Biochemist: The target is a CopG family ribbon-helix-helix protein from Acidobacteriaceae: MRVLPNTETRTLEDRLSRSKSRPARAYVAQARVTGPEQHELESAARRQGKALSEWARDVLLREARHSSGDAVFTELIATRMLMVNLLKPLALGEKVSPAWITEAMTMVRKEKHKAAQEVMQQYTQAAGKE

The starting minibinder is: SSERNEERVRRIMELANRGDWEELRRYLDEEFGDDDERKRQIEAVARVIGFADLAIRLYFAYYINPN

The predicted pose of the binder on its target:
């Protein structure tokens, strides 16, 4: 009996189909802006190598998906995460290779927003219990 | 072993978060003996952890939830 993908992995066929026929973007999220605002937005998109519409979509979705946009708090958390991850190889007497650093920074970059939200929730709850 | 190292990491983090640098140095002397370079590196990382934790708490208290 062949185990076809359940909800977790889906078949390779499903993934190929999605890749070939990306969902249509049928709706527009928009706002009117002034001429100076338009120029500023275009410049920001260009700095990231993106068309304005793609940049705007990415920014709007990022904002909608994040409960906190506090970059300072998040980067402090990320710094602490990296340092905590360094303790294990140092305690083992292992050298910290460039490849190890690359992997650790990648993990931290992926996890920092979730970790920051968890700490924020923890601190907010502690502040409310007095 | 792996369990011993997990305990070392946990203890170092605990001492760093409390800012108990004198106890941290005693603990490192006990666990790593005369391996001065390893102790120096671990203490440096632990101090960054402690200062980052303090900065996070102060930033929260003064800029996110001041009252």
């Amino acid at each position: 009996m062949r185990v076809l993908p359940n909800t977790e992995t889906r078949t390779l066929e499903d993934r190929l189909s999605r890749s070939k026929s990306r969902p249509a973007r049928a709706y527009v999220a928009q706002a009117r802006v002034t001429g100076p605002e338009q120029h500023e937005l275009e410049s920001a998109a260009r700095r990231q190598g993106k068309a304005l519409s793609e940049w705007a979509r990415d920014v709007l979705l990022r904002e909608a998906r994040h409960s906190s946009g506090d970059a300072v708090f998040t980067e402090l958390i990320a710094t602490r995460m990296l340092m905590v991850n360094l303790l294990k190889p140092l305690a083992l007497g292992e050298k910290v290779s460039p490849a190890w650093i690359t992997e650790a920074m990648t993990m931290v970059r992926k996890e920092k927003h979730k970790a920051a939200q968890e700490v924020m929730q923890q601190y907010t709850q502690a502040a409310g219990k007095e | 072993s792996s369990e011993r190292n997990e305990e070392r990491v946990r203890r170092i983090m605990e001492l760093a978060n409390r800012g108990d640098w004198e106890e941290l140095r005693r603990y490192l002397d006990e666990e790593f003996g005369d391996d001065d370079e390893r102790k120096r590196q671990i203490e440096a990382v632990a101090r960054v952890i402690g200062f980052a934790d303090l900065a996070i708490r102060l930033y929260f208290a003064y800029y996110i939830n001041p009252n």

Structural biologist: All structures and binding outcomes here are computed predictions, not measurements.

Biochemist: What does p.Val9Ile/p.Ala52Val do for the binder?

Structural biologist: It is predicted to be advantageous, and becomes the working design. Binder position 9 still meets target Leu87 and Lys88, position 52 stays against target Arg80, and binder Ile42 now reaches target Ala91. Slightly larger nonpolar side chains probably fill the same spaces better, though neither swap can take sole credit.

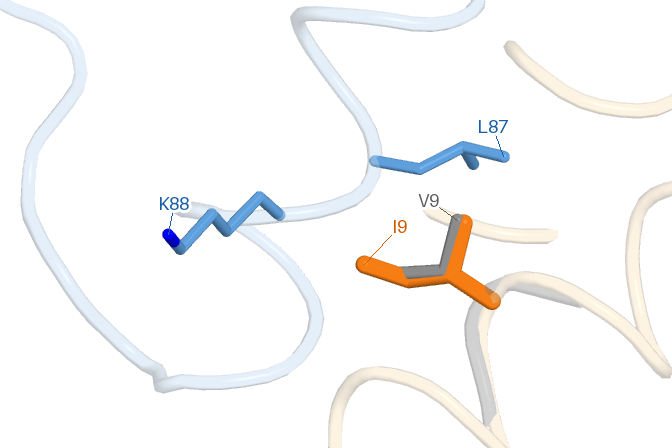
The p.Val9Ile swap, old side chain gray and new orange, with target Leu87 and Lys88 in blue. Only one of the repeated predictions is pictured each time, with dashes for its possible hydrogen bonds; only those that persist from model to model count as bonds in the text.

Biochemist: How about p.Ile9Val/p.Gln41Arg/p.Ile56Val/p.Ile64Arg?

Structural biologist: That variant is predicted to bind more weakly. Shortening binder Ile56 gives up target Ile77 and Arg80, while Arg64 keeps target Met120 but loses Phe73. Positions 9 and 41 retain their partners, so thinner packing toward the end of the binder's third helix is a plausible cause.

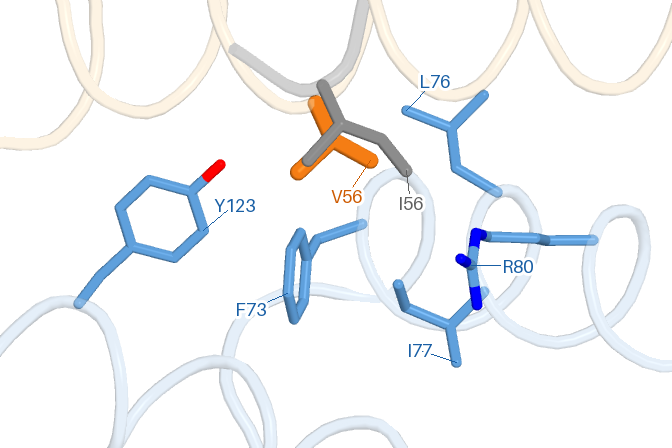
The p.Ile56Val swap among target Phe73, Leu76, Ile77, Arg80 and Tyr123.

Biochemist: And p.Tyr27Phe/p.Phe60Tyr?

Structural biologist: The pair is predicted to be tolerated, without gain, so it isn't kept. Position 27, in the binder's second helix, has no lasting target contact either way. Tyr60 lies against target Met120 and Tyr123 as phenylalanine does, suggesting room for the hydroxyl.

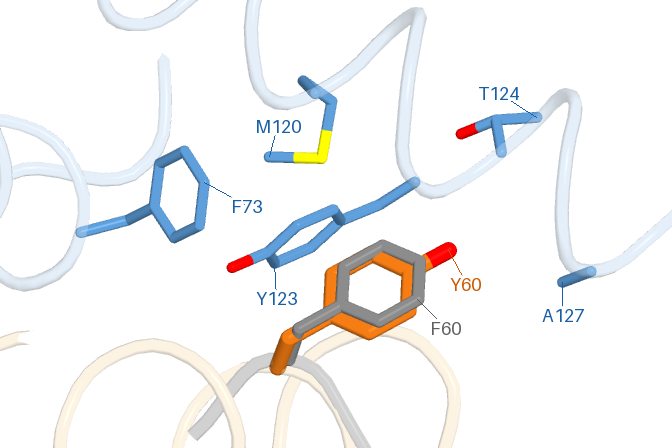
The p.Phe60Tyr swap beside target Met120, Tyr123 and Thr124.

Biochemist: What happens with p.Asp53Gln/p.Ile56Tyr?

Structural biologist: It is expected to reduce affinity sharply. Binder Asp53 forms a salt bridge with target Arg80, which neutral glutamine only grazes. Tyr56 reaches target Val119 but abandons Leu76 and Arg80. Either the lost charge pairing or the bulky ring could be responsible.

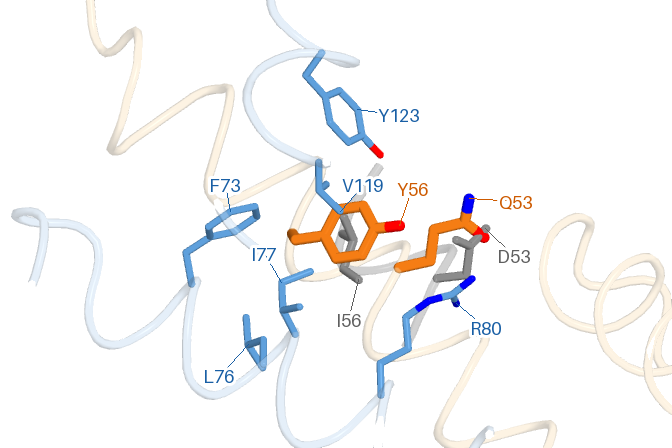
The p.Asp53Gln/p.Ile56Tyr swaps near target Leu76, Arg80, Val119 and Tyr123.

Biochemist: What about p.Asn5Gly/p.Arg38Gln?

Structural biologist: Predicted binding is about the same, and the working design stands. Gly5 gives up target Leu92. Binder Arg38 rests against target Leu90 and Ala91 and hydrogen-bonds to the latter's backbone; glutamine bonds to the backbone of both. A positive charge therefore seems dispensable there.

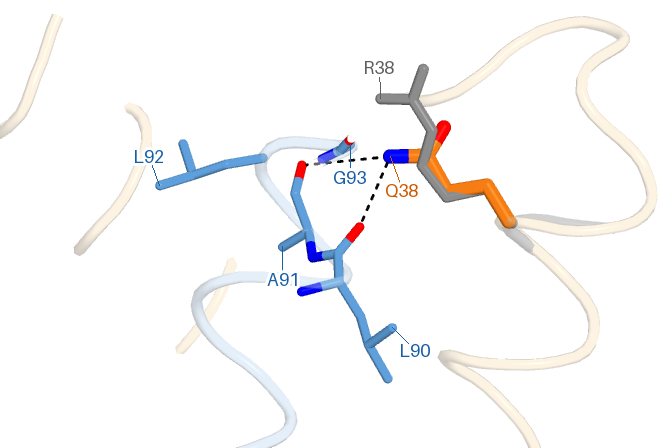
The p.Arg38Gln swap alongside target Leu90, Ala91, Leu92 and Gly93.

Biochemist: How does p.Arg8Lys/p.Phe32Ser/p.Ala55Phe/p.Ile64Leu fare?

Structural biologist: It is predicted to be damaging. Small, polar Ser32 loses the ring's contact with target Ala91, and binder Arg38 lets go of that residue too. Positions 8 and 55 remain marginal, while Leu64 keeps its partners and adds target Asp70. That points tentatively to position 32.

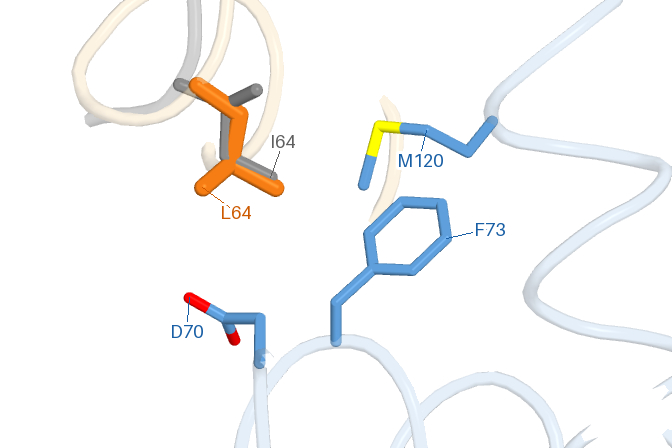
The p.Ile64Leu swap with target Asp70, Phe73 and Met120.

Biochemist: And p.Ile12Val/p.Gln41Val/p.Val45Tyr/p.Val52Asp?

Structural biologist: This variant is predicted to bind far more weakly, and it can't be placed reliably on the target. In the working design, Ile12, Gln41 and Val45 together cover target Met83, Leu87 and Leu90, and Val52 meets target Arg80. Tyrosine might overcrowd that hydrophobic patch, but there are no dependable new contacts to check.

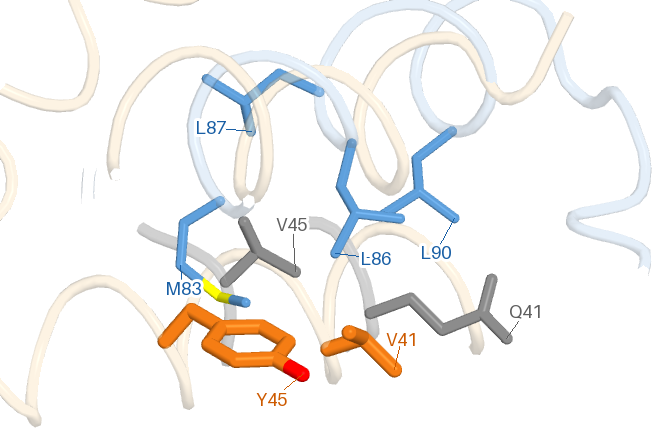
The p.Gln41Val/p.Val45Tyr swaps overlaid on the working design's pose, with target Met83, Leu86, Leu87 and Leu90.

Biochemist: What comes of p.Asn5Asp/p.Ile9Thr/p.Ile49Val/p.Ala55Ile?

Structural biologist: Together they are expected to reduce affinity. Both shortened side chains, Thr9 and Val49, lose target Leu87. Asp5 keeps target Leu92, Ile55 settles against target Leu76, and binder Met13 picks up target Leu87, but these apparently don't make up for the isoleucines.

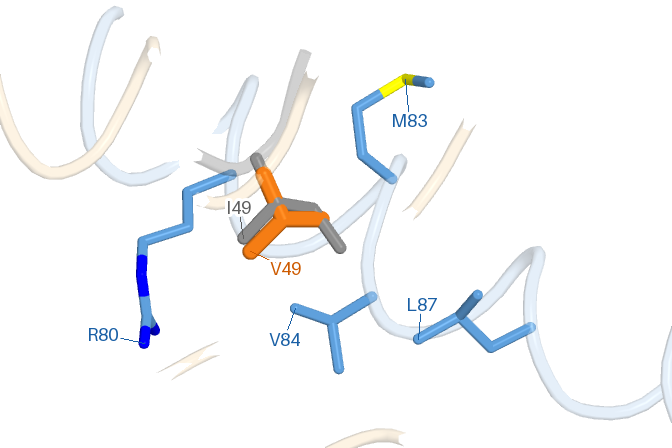
The p.Ile49Val swap facing target Arg80, Met83, Val84 and Leu87.

Biochemist: What about p.Phe32Val/p.Arg38Gln/p.Tyr59Phe/p.Phe60Tyr?

Structural biologist: Weaker binding is predicted. Val32 falls short of target Ala91, and Phe59 lacks the hydroxyl for hydrogen-bonding to target Asp70. Gln38 makes its backbone bonds again, and Tyr60 bonds to target Thr124. Since those two swaps appear in tolerated variants, positions 32 and 59 are the likelier causes.

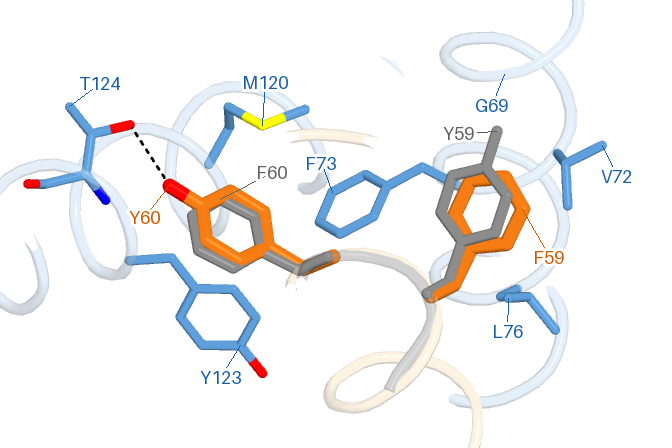
The p.Tyr59Phe/p.Phe60Tyr swaps near target Val72, Phe73, Tyr123 and Thr124.

Biochemist: And p.Phe32Glu/p.Phe60Tyr?

Structural biologist: That pair is predicted to be damaging. Tyr60 keeps the old ring's partners, but binder Glu32 and Arg38 both lose target Ala91, and binder Ile9 loses target Leu87. Phe32 may support this whole end of the interface in a way a charged side chain cannot.

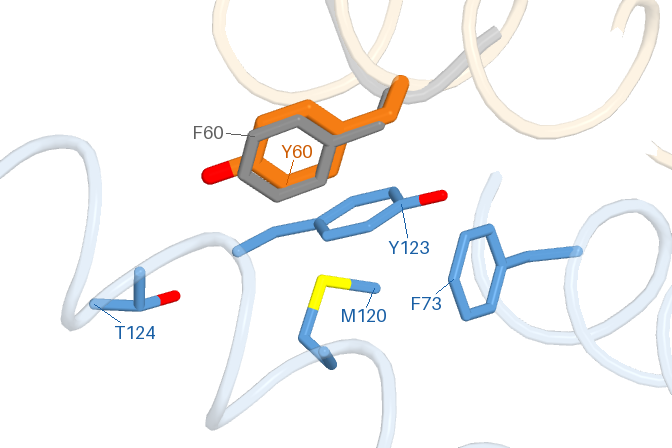
The p.Phe60Tyr swap with target Phe73, Met120, Tyr123 and Thr124.

Biochemist: How does p.Ile42Tyr/p.Ala55Val compare?

Structural biologist: It is predicted to bind much more weakly. Tyr42 adds target Leu87 to Leu90 and Ala91, and Val55 meets target Leu76 more fully, while binder Arg38 loses its packing against target Ala91. The contacts don't explain so large a drop; the ring may be too big for position 42.

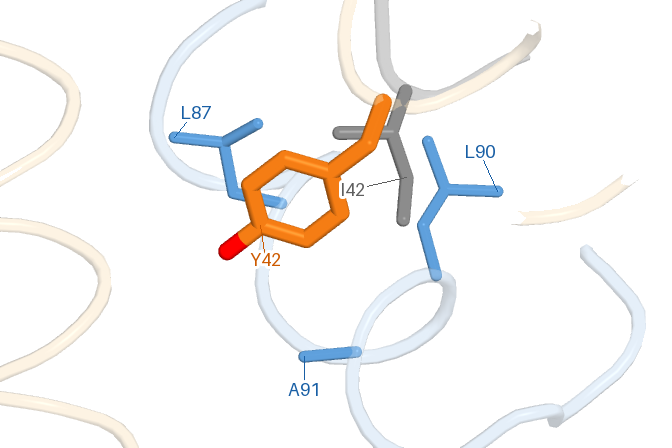
The p.Ile42Tyr swap beside target Leu87, Leu90 and Ala91.

Biochemist: What does p.Arg38Lys/p.Val45Met/p.Ile56Val/p.Tyr59Leu do?

Structural biologist: It is expected to reduce affinity greatly, and no trustworthy arrangement of the complex emerges. The swaps alter contact points all along the binder's third helix, from Arg38 at target Ala91 to Tyr59 at target Asp70, so none can be singled out.

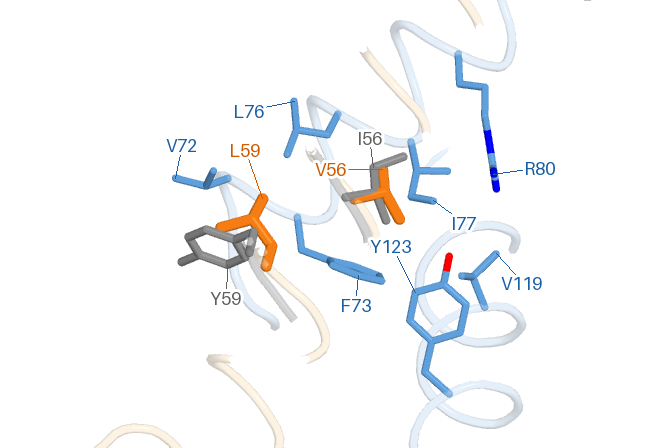
The p.Ile56Val/p.Tyr59Leu swaps overlaid on the working design's pose, with target Val72, Phe73, Leu76 and Ile77.

Biochemist: And p.Arg38Tyr/p.Phe60Trp?

Structural biologist: These are predicted to be severely damaging. Tyr38 leaves target Leu90 and Ala91 for Gly93 in the adjoining loop, and binder Ile42 also loses target Ala91. Trp60 trades target Met120 for Phe73 and Ala127. The lost grip on the target's helix end may matter, though both sites change.

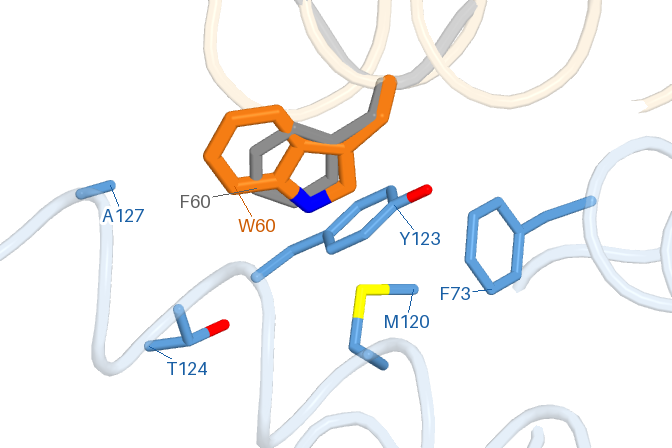
The p.Phe60Trp swap among target Phe73, Met120, Tyr123 and Ala127.

Biochemist: What about p.Tyr59Phe/p.Ile64Pro?

Structural biologist: The variant is predicted to bind more weakly. Phe59 loses the hydrogen bond to target Asp70 and the contact with target Val72. Pro64 gives up target Phe73 and Met120, and proline may also unsettle the end of the binder's helix.

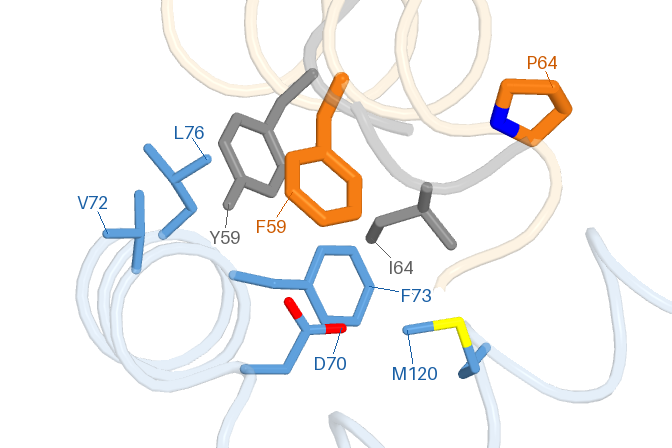
The p.Tyr59Phe/p.Ile64Pro swaps near target Asp70, Val72, Phe73 and Met120.

Biochemist: How does p.Val45Phe/p.Ile56Phe fare?

Structural biologist: A large loss of affinity is expected, and the binder's placement becomes uncertain. Both original side chains are branched and well surrounded, Val45 by target Met83, Leu87 and Leu90, and Ile56 by target Phe73, Leu76 and their neighbors. Rigid rings plausibly overfill one or both sites.

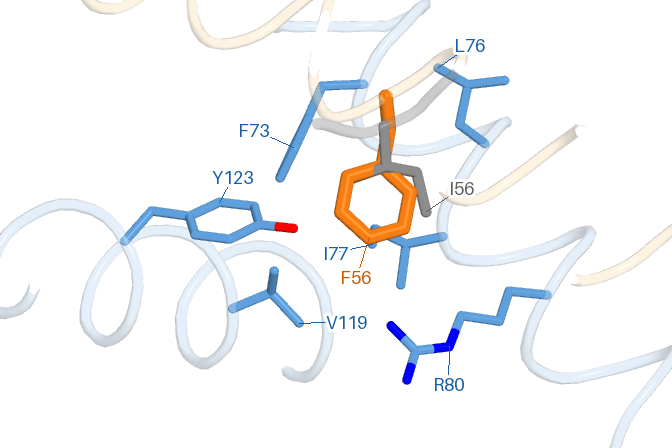
The p.Ile56Phe swap with target Phe73, Leu76, Ile77, Arg80 and Tyr123.

Biochemist: And p.Phe60Trp/p.Asn65Ser?

Structural biologist: They are predicted to be tolerated, leaving the working design as it is. Trp60 keeps target Tyr123 and exchanges Met120 for Phe73, while binder loop residue 65 loses only a glancing touch of target Ala127. Since tryptophan seems to fit here, Tyr38 becomes the main suspect in p.Arg38Tyr/p.Phe60Trp.

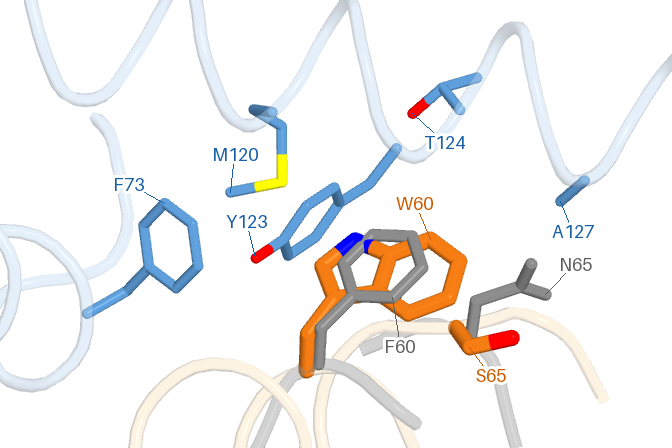
The p.Phe60Trp/p.Asn65Ser swaps beside target Phe73, Met120, Tyr123 and Ala127.

Biochemist: What happens with p.Met13Leu/p.Asn17Tyr/p.Arg38Gln/p.Phe60Tyr?

Structural biologist: It is predicted to bind more tightly, and all four swaps enter the working design. Leu13 keeps target Val84 and adds Leu87. Tyr17 brushes target Arg80 and Val84, where asparagine has no stable contact. Gln38 hydrogen-bonds to the target backbone at Leu90 and Ala91, and Tyr60 does so at target Thr124. Those two swaps bring no gain in earlier variants, so the first helix may supply the benefit, but nothing isolates it.

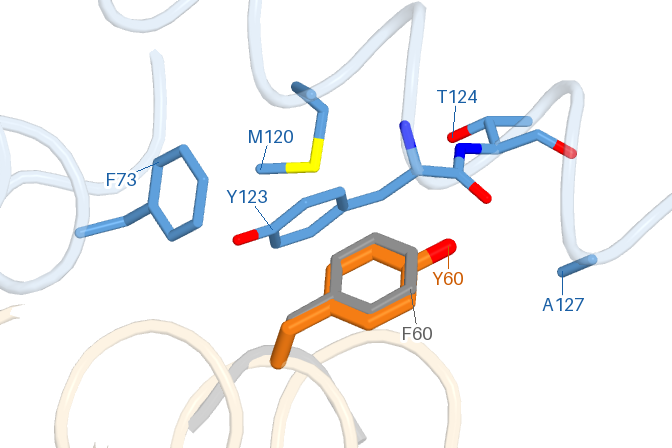
The p.Phe60Tyr swap facing target Met120, Tyr123, Thr124 and Ala127.

Biochemist: What about p.Asn5Arg/p.Phe32Ile/p.Ile42Lys/p.Val48Phe?

Structural biologist: That set is predicted to be highly damaging. Arg5 loses asparagine's hydrogen bond to the backbone of target Lys88, Ile32 misses target Ala91, and binder Gln38 loses its backbone bonds. Lys42 brings a charge against nonpolar target Leu90 and Ala91. Although Phe48 adds target Thr79, disruption around the target's helix end probably dominates.

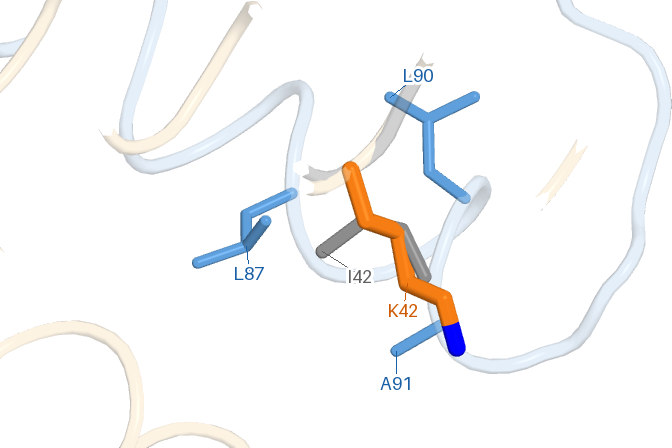
The p.Ile42Lys swap alongside target Leu87, Leu90 and Ala91.

Biochemist: Which design comes out best overall?

Structural biologist: The one carrying p.Val9Ile/p.Met13Leu/p.Asn17Tyr/p.Arg38Gln/p.Ala52Val/p.Phe60Tyr, which is predicted to bind more tightly than the start: SSERNEERIRRILELAYRGDWEELRRYLDEEFGDDDEQKRQIEAVARVIGFVDLAIRLYYAYYINPN

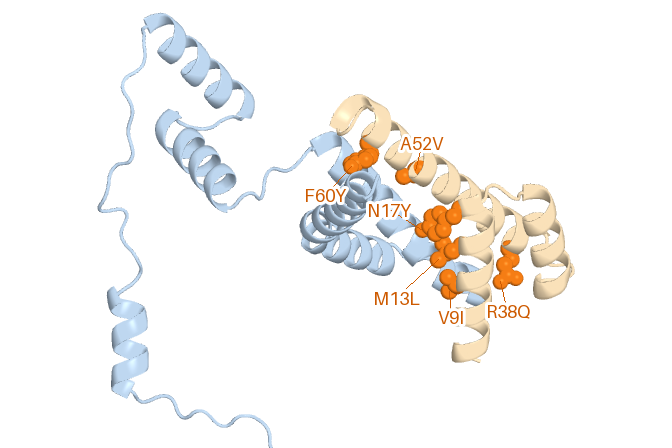
The whole complex, target pale blue and binder pale orange, with side chains that differ from the start as orange spheres.

Biochemist: So what does this target want from a binder?

Structural biologist: The predictions favor snug aliphatic side chains along the target helix running from Phe73 to Leu90. The binder's third helix supplies Ile42, Val45, Ile49, Val52 and Ile56, while its first surrounds target Leu87 with Ile9, Ile12 and Leu13. Binder Phe32 and Ile64 cover the two ends.

They also favor keeping the binder's polar anchors: Asp53 for target Arg80, Tyr59 for target Asp70, and glutamine or arginine at 38 for the target backbone at Ala91. Binder position 60 accepts phenylalanine, tyrosine or tryptophan.

They argue against rings at binder positions 38, 42, 45 and 56, charge at 42, shortening Ile49 or Ile56, proline at 64, and replacing Phe32. Because every variant combines swaps, each of these preferences remains an inference.